Target, the DUF6881 domain-containing protein from Oscillospiraceae: MQYYMIEWDHEEEDEPWKLYLELDSRGCPRRKVEVFRVGVYQSFDDLDEPPTDPRQAAGSEGNVTALNRVQFDDVWEQSRQMPDGFMGMFF
Starting binder, a 93-residue minibinder: SEEEYVERLKEEIREDAEEVERTVEEGSSEADLREILRLLIRIRDLLREIIETGYALDEEEERYYRTIDGDLAELIDYQEKLVEIAERRRRRQ

Modelled complex:
């Protein structure tokens, strides 16, 4: 698995300004996290997408940063909508 | 009894919270996001009903539930933003 983060300098609220990618050895996305300017995360894991080149996906405006698994997993867990212990809040 | 009523409300909250967690695991479609939002709002309504009856709550427990009510408001606001983003993206495609 290879891990990347792409970030763009735009202010559109309904387009991600950060994209986290987990790519397999063929470059196919296995997990993604989209981060929006309004402060919400959206995660995806049942992907059927062709190989992705992070540099091409970033385009001329994007910055690509290589990550390790721990860095990606931290963001993945943050992208879960419910806080840790959500069930414990009620009992 | 009022005590039995409150316990029934607590069980309904637990069931709804379990369904929220299952729906989160199942996916991120617009429909899934809306169902999560609906369930969070229902949980908050049930919690408010428990607080308003006051029957089974001491002062510390009531303060705890009011803290949870505030946390739920924040979760609902977060979820509303997710639903709004999903809706806008669908309309563009």

The binder meets the target through its three helices. On the target, the site combines a strand region (E34, F36 and V38 to F44), a helical stretch rich in aromatic and sulfur-containing side chains (F86, M87, M89, F90, with F91 just beyond) and an acidic loop (D14, E15). In the starting design, helix 1 of the binder lies along F86, M87, F90 and F91. Helix 2 adds L40 and I43 against M82, F86 and F90. Helix 3 runs from M89 and F90 past V40 to the acidic residues, where R89 and R92 form salt bridges. Every structure here, and every verdict on binding, comes from a computational model judging predicted interfaces; nothing was measured.

Each step changes the working design, meaning the best design so far.

### Step 1: E21M and A86M

Binder residue E21, on helix 1, rests against target residues F86 and M87. A86, on helix 3, has no lasting contact with the target. Together, the edits are predicted to strengthen binding, and both are carried forward. M21 now reaches M82 as well as F86 and M87, while M86 lies against Q42. Contacts from Q79 and L82 to Q81 disappear. A likely reason for the gain is that uncharged methionine suits this greasy surface better than glutamate does.

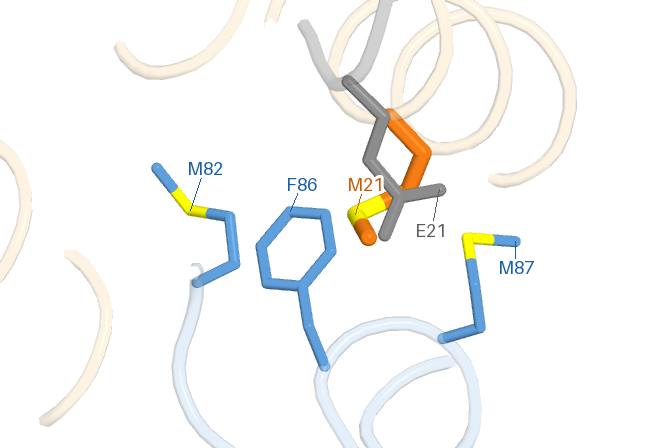
E21M on the binder, with the old side chain in gray, the new one in orange and target residues M82, F86 and M87 in blue. In every panel, a dashed line is a polar contact in that particular model; the text goes by what most predictions agree on, which may be fewer bonds.

### Step 2: R89F and R92L

Both arginines sit on helix 3. R89 forms a salt bridge with target E34 and lies against F36; R92 forms salt bridges with D14 and E15. The double edit is computed to be strongly unfavorable, so the working design stays as it was. The model gives no trustworthy placement for the new side chains, so their contacts cannot be described. The probable problem is lost charge pairing: neither phenylalanine nor leucine can form a salt bridge with an acid.

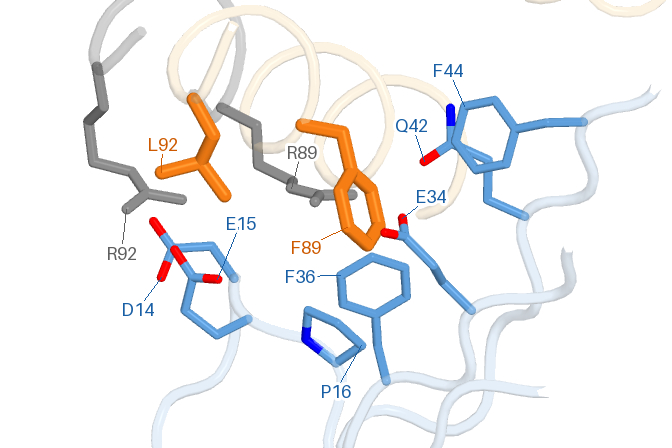
R89F and R92L laid onto the earlier design's pose, with target residues D14, E15, P16, E34, F36, Q42 and F44.

### Step 3: V20W and G27E

V20, on helix 1, touches target residues M82 and F86. G27 is in the loop after that helix and has no lasting target contact. With both edits in place, the binder is less likely to bind, by the model, and neither is kept. The new side chains have no reliable predicted position. Tryptophan is much larger than valine and may not fit the space beside M82 and F86, though the accompanying glutamate could also contribute.

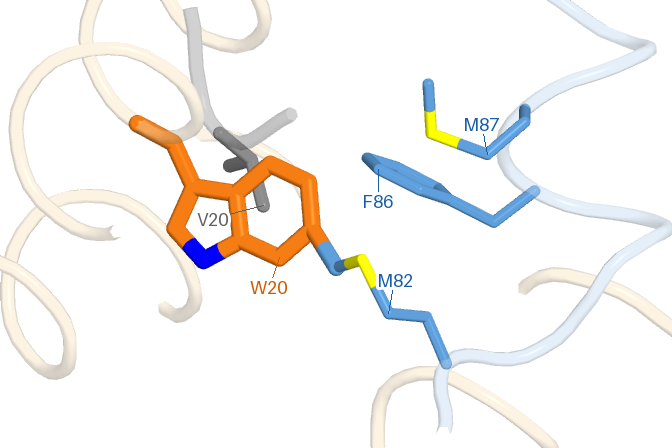
V20W on the binder, beside target residues M82, F86 and M87.

### Step 4: K10W and E18M

These two positions are on helix 1. K10 lies against target F91, and E18 against M87. The pair is expected to help, and it joins the working design. W10 now contacts F90, and M18 contacts F91. Nearby, R14 gains a side-chain hydrogen bond to the backbone of F90, and the backbone of S28 bonds to Q42. There are losses too: I13 leaves F91, and Y64 gives up its bond to the backbone of M89. The likely benefit is replacing two charged side chains with greasy ones beside an aromatic surface.

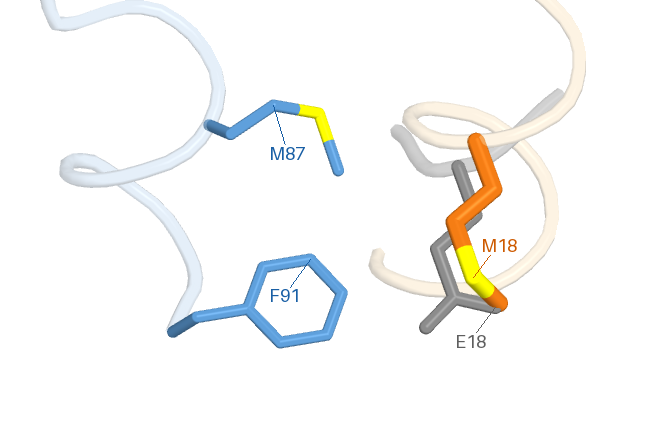
E18M on the binder, facing target residues M87 and F91.

### Step 5: R14K, A17K and M86F

R14 hydrogen-bonds to the backbone of target F90 and covers F90 and F91. A17, also on helix 1, nestles against F86, M87 and F90. On helix 3, M86 touches Q42. The triple edit is predicted to weaken binding severely, and the working design is unchanged. No dependable pose emerges for the three new residues. One plausible cause is A17K, which would bring a long, charged side chain into a greasy cluster, but the three edits are not separated.

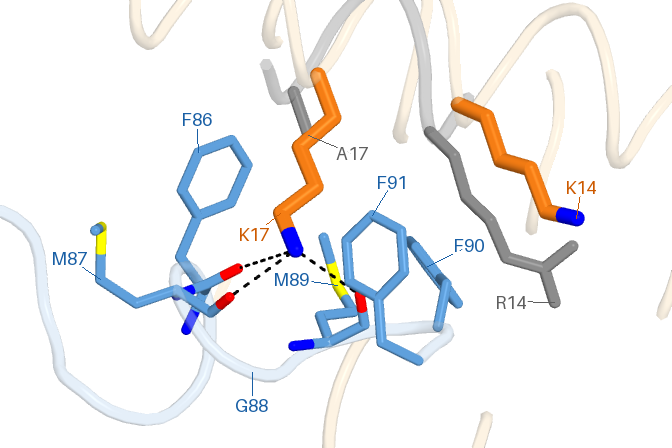
A17K and R14K on the binder, with target residues F86, M87, G88, M89, F90 and F91.

### Step 6: Y78F and R89K

On helix 3, Y78 lies against target V40 and hydrogen-bonds to the backbone of Y41. R89 pairs with E34 and also covers F36. Making both edits is computed to be highly unfavorable; the earlier residues remain. F78 keeps V40 but loses the bond to Y41, while K89 keeps the salt bridge but loses F36. New contacts from V24 and E25 to the R80 region do not rescue the design. Phenylalanine lacks tyrosine's hydroxyl group, which probably accounts for the missing hydrogen bond.

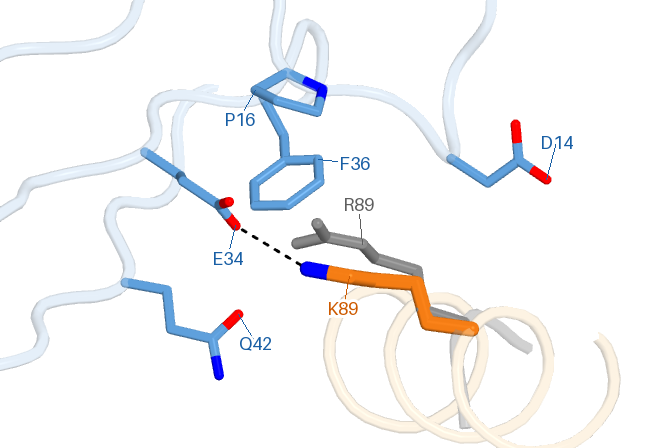
R89K on the binder, near target residues D14, P16, E34, F36 and Q42.

### Step 7: R14W and I36L

R14 still bonds to the backbone of target F90 and lies over F90 and F91. I36, on helix 2, only grazes Q81 and M82. The two edits are expected to hurt, and they are dropped. W14 contacts F91 alone, without the hydrogen bond, although L36 settles against M82. W10 also loses its contact with F90. The tryptophan adds aromatic surface, but that may not repay the loss of arginine's polar contact.

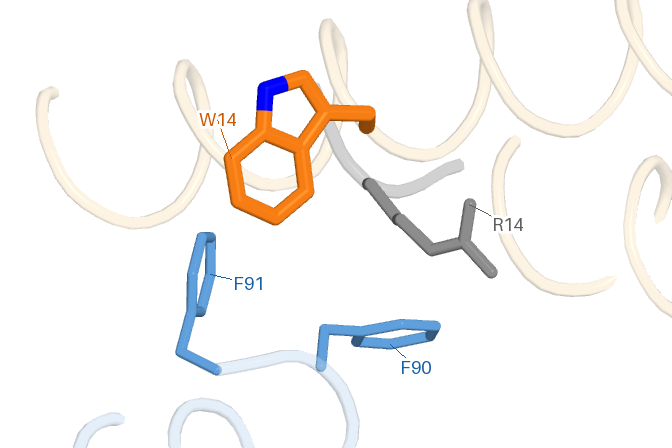
R14W on the binder, next to target residues F90 and F91.

### Step 8: A17V and I85L

A17 touches target residues F86, M87 and F90 from helix 1. I85, on helix 3, lies against F36. This pair is less likely to bind, by the model, so the working design keeps its alanine and isoleucine. V17 exchanges M87 for F91, and L85 adds D14 to its contact with F36. Meanwhile, W10 and R14 lose their packing against F90, and S28 loses its bond to Q42. Valine is bulkier than alanine and may disturb its neighbors, but the edits are not tested apart.

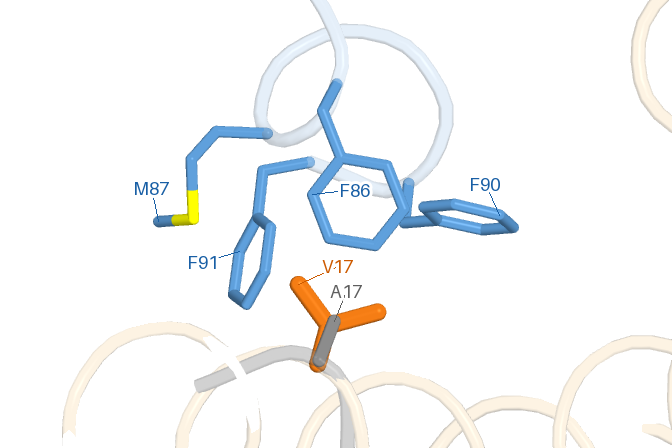
A17V on the binder, among target residues F86, M87, F90 and F91.

### Step 9: L40R and L75M

L40, on helix 2, contacts target residues M82 and F86. L75, on helix 3, contacts P83 and F86. Changing both is predicted to weaken binding greatly, and the leucines stay. The model cannot place either new side chain with confidence. Since methionine is still greasy, the likelier source of trouble is the arginine, which brings a positive charge to a nonpolar patch.

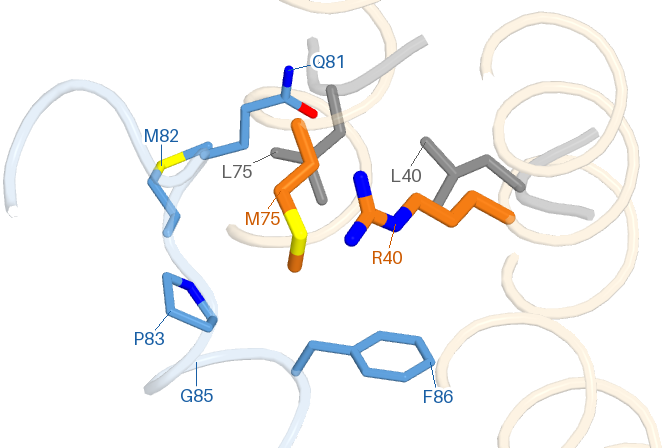
L75M and L40R on the binder, with target residues Q81, M82, P83, G85 and F86.

### Step 10: R14M and I43L

R14 makes the hydrogen bond to the backbone of target F90 and covers F90 and F91. I43 rests on F90 from helix 2. The double edit is computed to be unfavorable and goes no further. M14 retains only F91, and L43 has little more than a glancing contact with F86. Both positions therefore lose F90, and methionine has no charged, hydrogen-bonding group to replace arginine's.

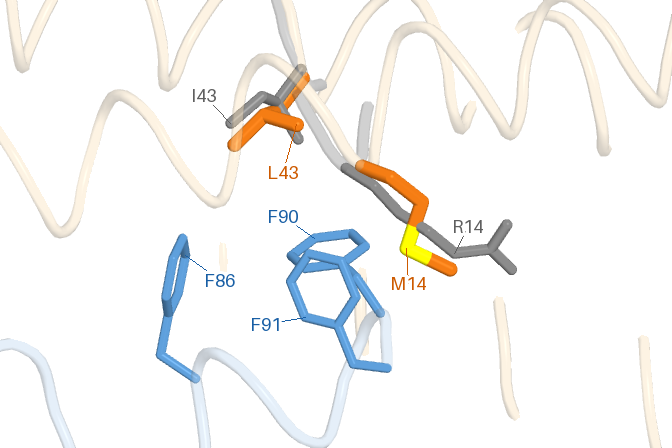
R14M and I43L on the binder, around target residues F86, F90 and F91.

### Step 11: M21Q and Y64R

M21, introduced earlier, lies against target residues M82, F86 and M87. Y64, on helix 3, lightly touches G88 and M89. These edits are predicted to strengthen binding, and they enter the working design. The direct contacts do not explain why: Q21 touches its surroundings only lightly, and R64 has no lasting contact. Elsewhere, V24 reaches R80 and M82 and L75 reaches M82, while L40 loses M82.

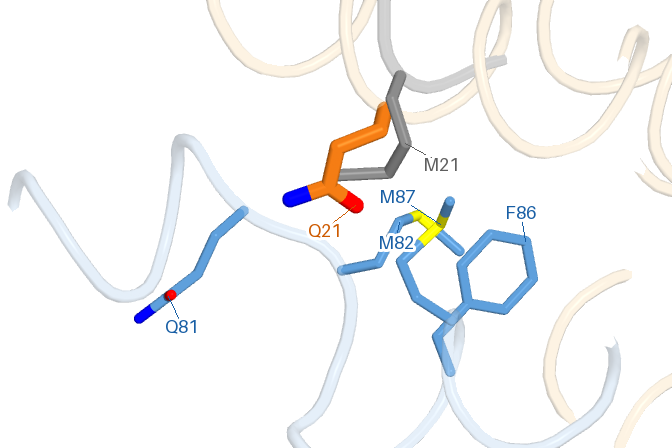
M21Q on the binder, near target residues Q81, M82, F86 and M87.

### Step 12: R14K and Q21G

R14 hydrogen-bonds to the backbone of target F90 and lies against F90 and F91. Q21 makes light contact with Q81, M82, F86 and M87. The combination is expected to hurt, and the working design is left alone. K14 keeps F91 but loses both its packing and its hydrogen bond at F90. G21 has no lasting contact, and V24 and L75 lose their recent contacts with R80 and M82. Glycine has no side chain to fill the space and makes a helix more flexible, a possible reason for the wider losses.

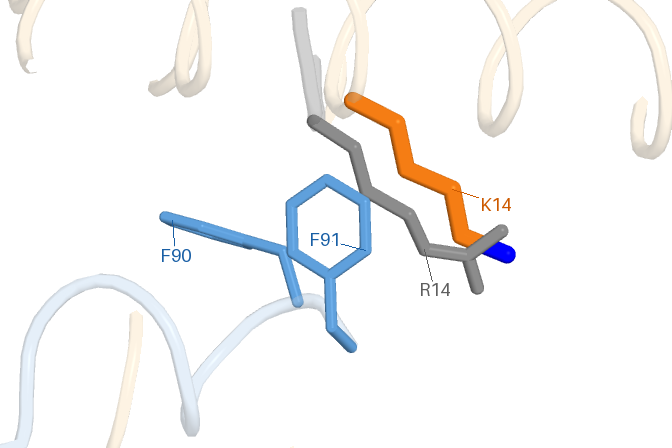
R14K on the binder, facing target residues F90 and F91.

### Step 13: V20T, E25A and L82A

V20 touches target residues M82 and F86. The backbone of E25, also on helix 1, bonds to R80. L82, on helix 3, lies against V40 and Q42. As a set, the three edits are more likely to bind, by the model, and all are carried forward. T20 keeps both of its contacts, and the backbone bond at position 25 survives. A82 stays on V40 and gains a backbone hydrogen bond to Q42, while Q21 settles against M82 and I85 reaches V40. M86 loses Q42. The smaller alanine may let the chains sit closer at position 82, but the three effects are not isolated.

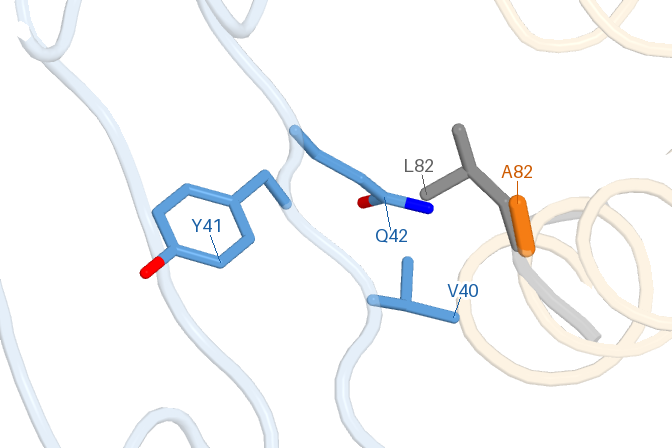
L82A on the binder, beside target residues V40, Y41 and Q42.

### Step 14: R14H and Y78R

R14 bonds to the backbone of target F90 and covers F90 and F91. Y78 rests on V40 and bonds to the backbone of Y41. Together, the replacements are computed to be unfavorable, and both original residues remain. H14 preserves all the contacts listed for the arginine. R78 does not do the same for tyrosine, only skimming V38, G39, V40 and P83. Losing tyrosine's aromatic ring and hydrogen bond is therefore the more visible cost.

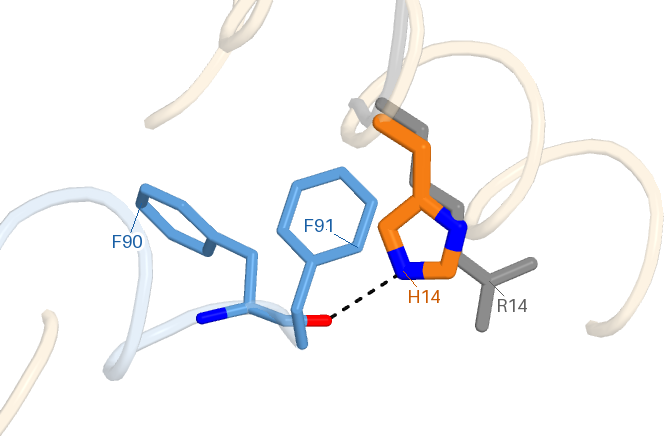
R14H on the binder, with target residues F90 and F91.

### Step 15: I13L and E26M

I13, on helix 1, lies against target F90. E26, near the end of that helix, barely meets R80. The pair is predicted to weaken binding, so it is set aside. L13 still touches F90, M26 still only brushes R80, and S28 even gains a hydrogen bond to the backbone of S43. The contacts do not explain the result.

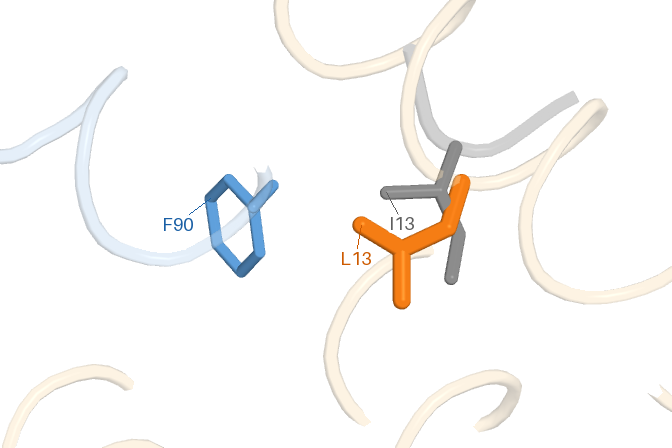
I13L on the binder, against target residue F90.

### Step 16: R14M and E26L

R14 has its hydrogen bond to the backbone of target F90 and its packing on F90 and F91; E26 has slight contact with R80. These edits are less likely to bind, by the model, and the working design does not change. M14 holds on to F90 but loses F91 and the hydrogen bond. L26 contacts R80 as lightly as before. Q21 gains F86 and L72 gains M89, while M18 loses F91 and D71 loses M89. The missing polar contact at position 14 is a reasonable, unproven explanation.

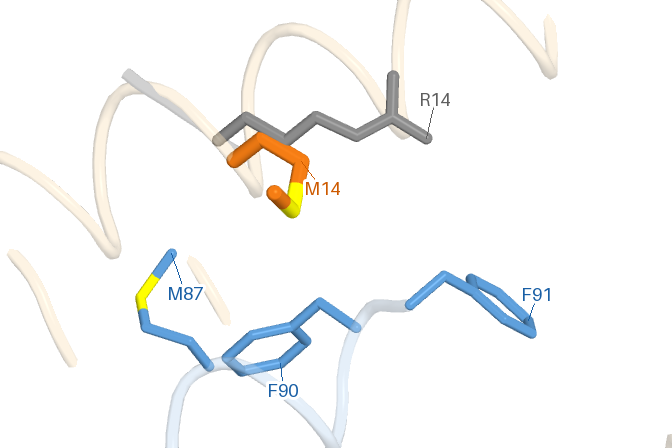
R14M on the binder, near target residues M87, F90 and F91.

### Step 17: L72E and R89V

L72 packs against target F90 from helix 3. Farther along, R89 forms a salt bridge with E34 and covers D14 and F36. The double edit is expected to hurt badly, and it is rejected. Neither new side chain has a reliable pose. The chemistry looks mismatched at both sites: glutamate puts a charge beside an aromatic ring, and valine cannot pair with an acid.

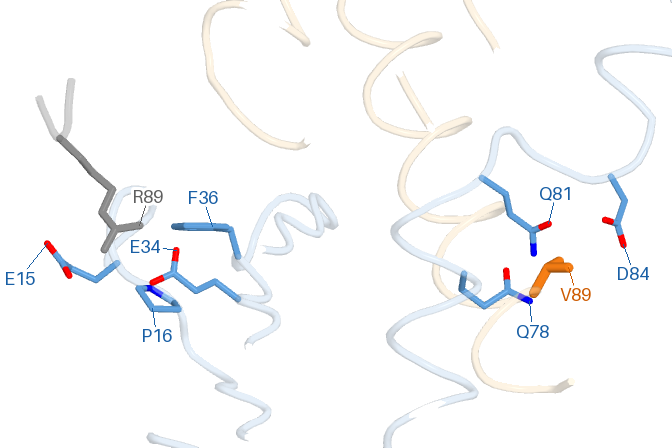
R89V laid onto the earlier design's pose, with target residues E15, P16, E34, F36, Q78, Q81 and D84.

### The best design

The best design is the one reached at step 13. It differs from the start by K10W, E18M, V20T, E21Q, E25A, Y64R, L82A and A86M, and is predicted to bind far better. In its confident final model, Q21 hydrogen-bonds to the backbone of M82, and R64 does the same with M89.

Final binder: SEEEYVERLWEEIREDAMETQRTVAEGSSEADLREILRLLIRIRDLLREIIETGYALDEEEERRYRTIDGDLAELIDYQEKAVEIMERRRRRQ

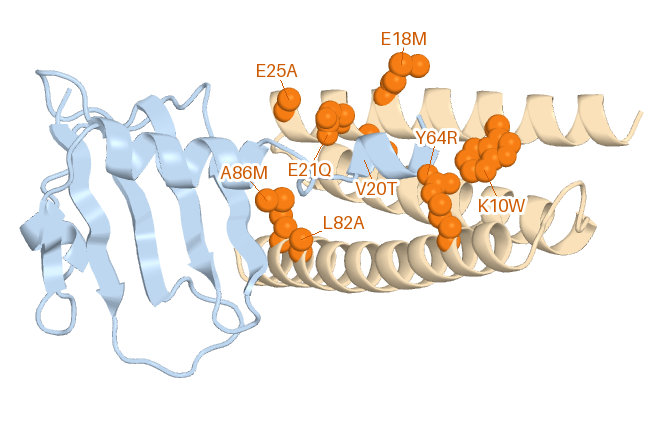
The whole final complex, with the target in pale blue, the binder in pale orange and the side chains changed from the start as orange spheres.

### What this target wants from a binder

The predictions favor a greasy face against M82, F86, M87, F90 and F91. W10, I13 and M18 supply it from helix 1, L40 and I43 from helix 2, and I68, L72 and L75 from helix 3. Position 17 seems to want something small, as lysine and valine both appear in losing combinations. Charges placed in this face at 17, 40 and 72 all coincide with large predicted losses, though always alongside other edits.

Within that face, R14 deserves to stay. Lysine, tryptophan, methionine and histidine all fare worse there, never tested alone; histidine even keeps the contacts. Position 21 favors an uncharged side chain of some length: methionine improves on glutamate, glutamine then improves on methionine, and glycine does worse, each time with a partner edit.

Along the strand, Y78 combines packing on V40 with a hydrogen bond to Y41, and neither phenylalanine nor arginine replaces it successfully. Alanine is accepted at 82. Near D14, E15 and E34, the predictions favor arginines at 88, 89 and 92. Greasy replacements at 89 accompany large losses, and so does lysine, despite keeping its salt bridge. The main things to avoid are charge buried among the aromatics, greasy residues in place of the acid-pairing arginines, and bulk where the fit is close.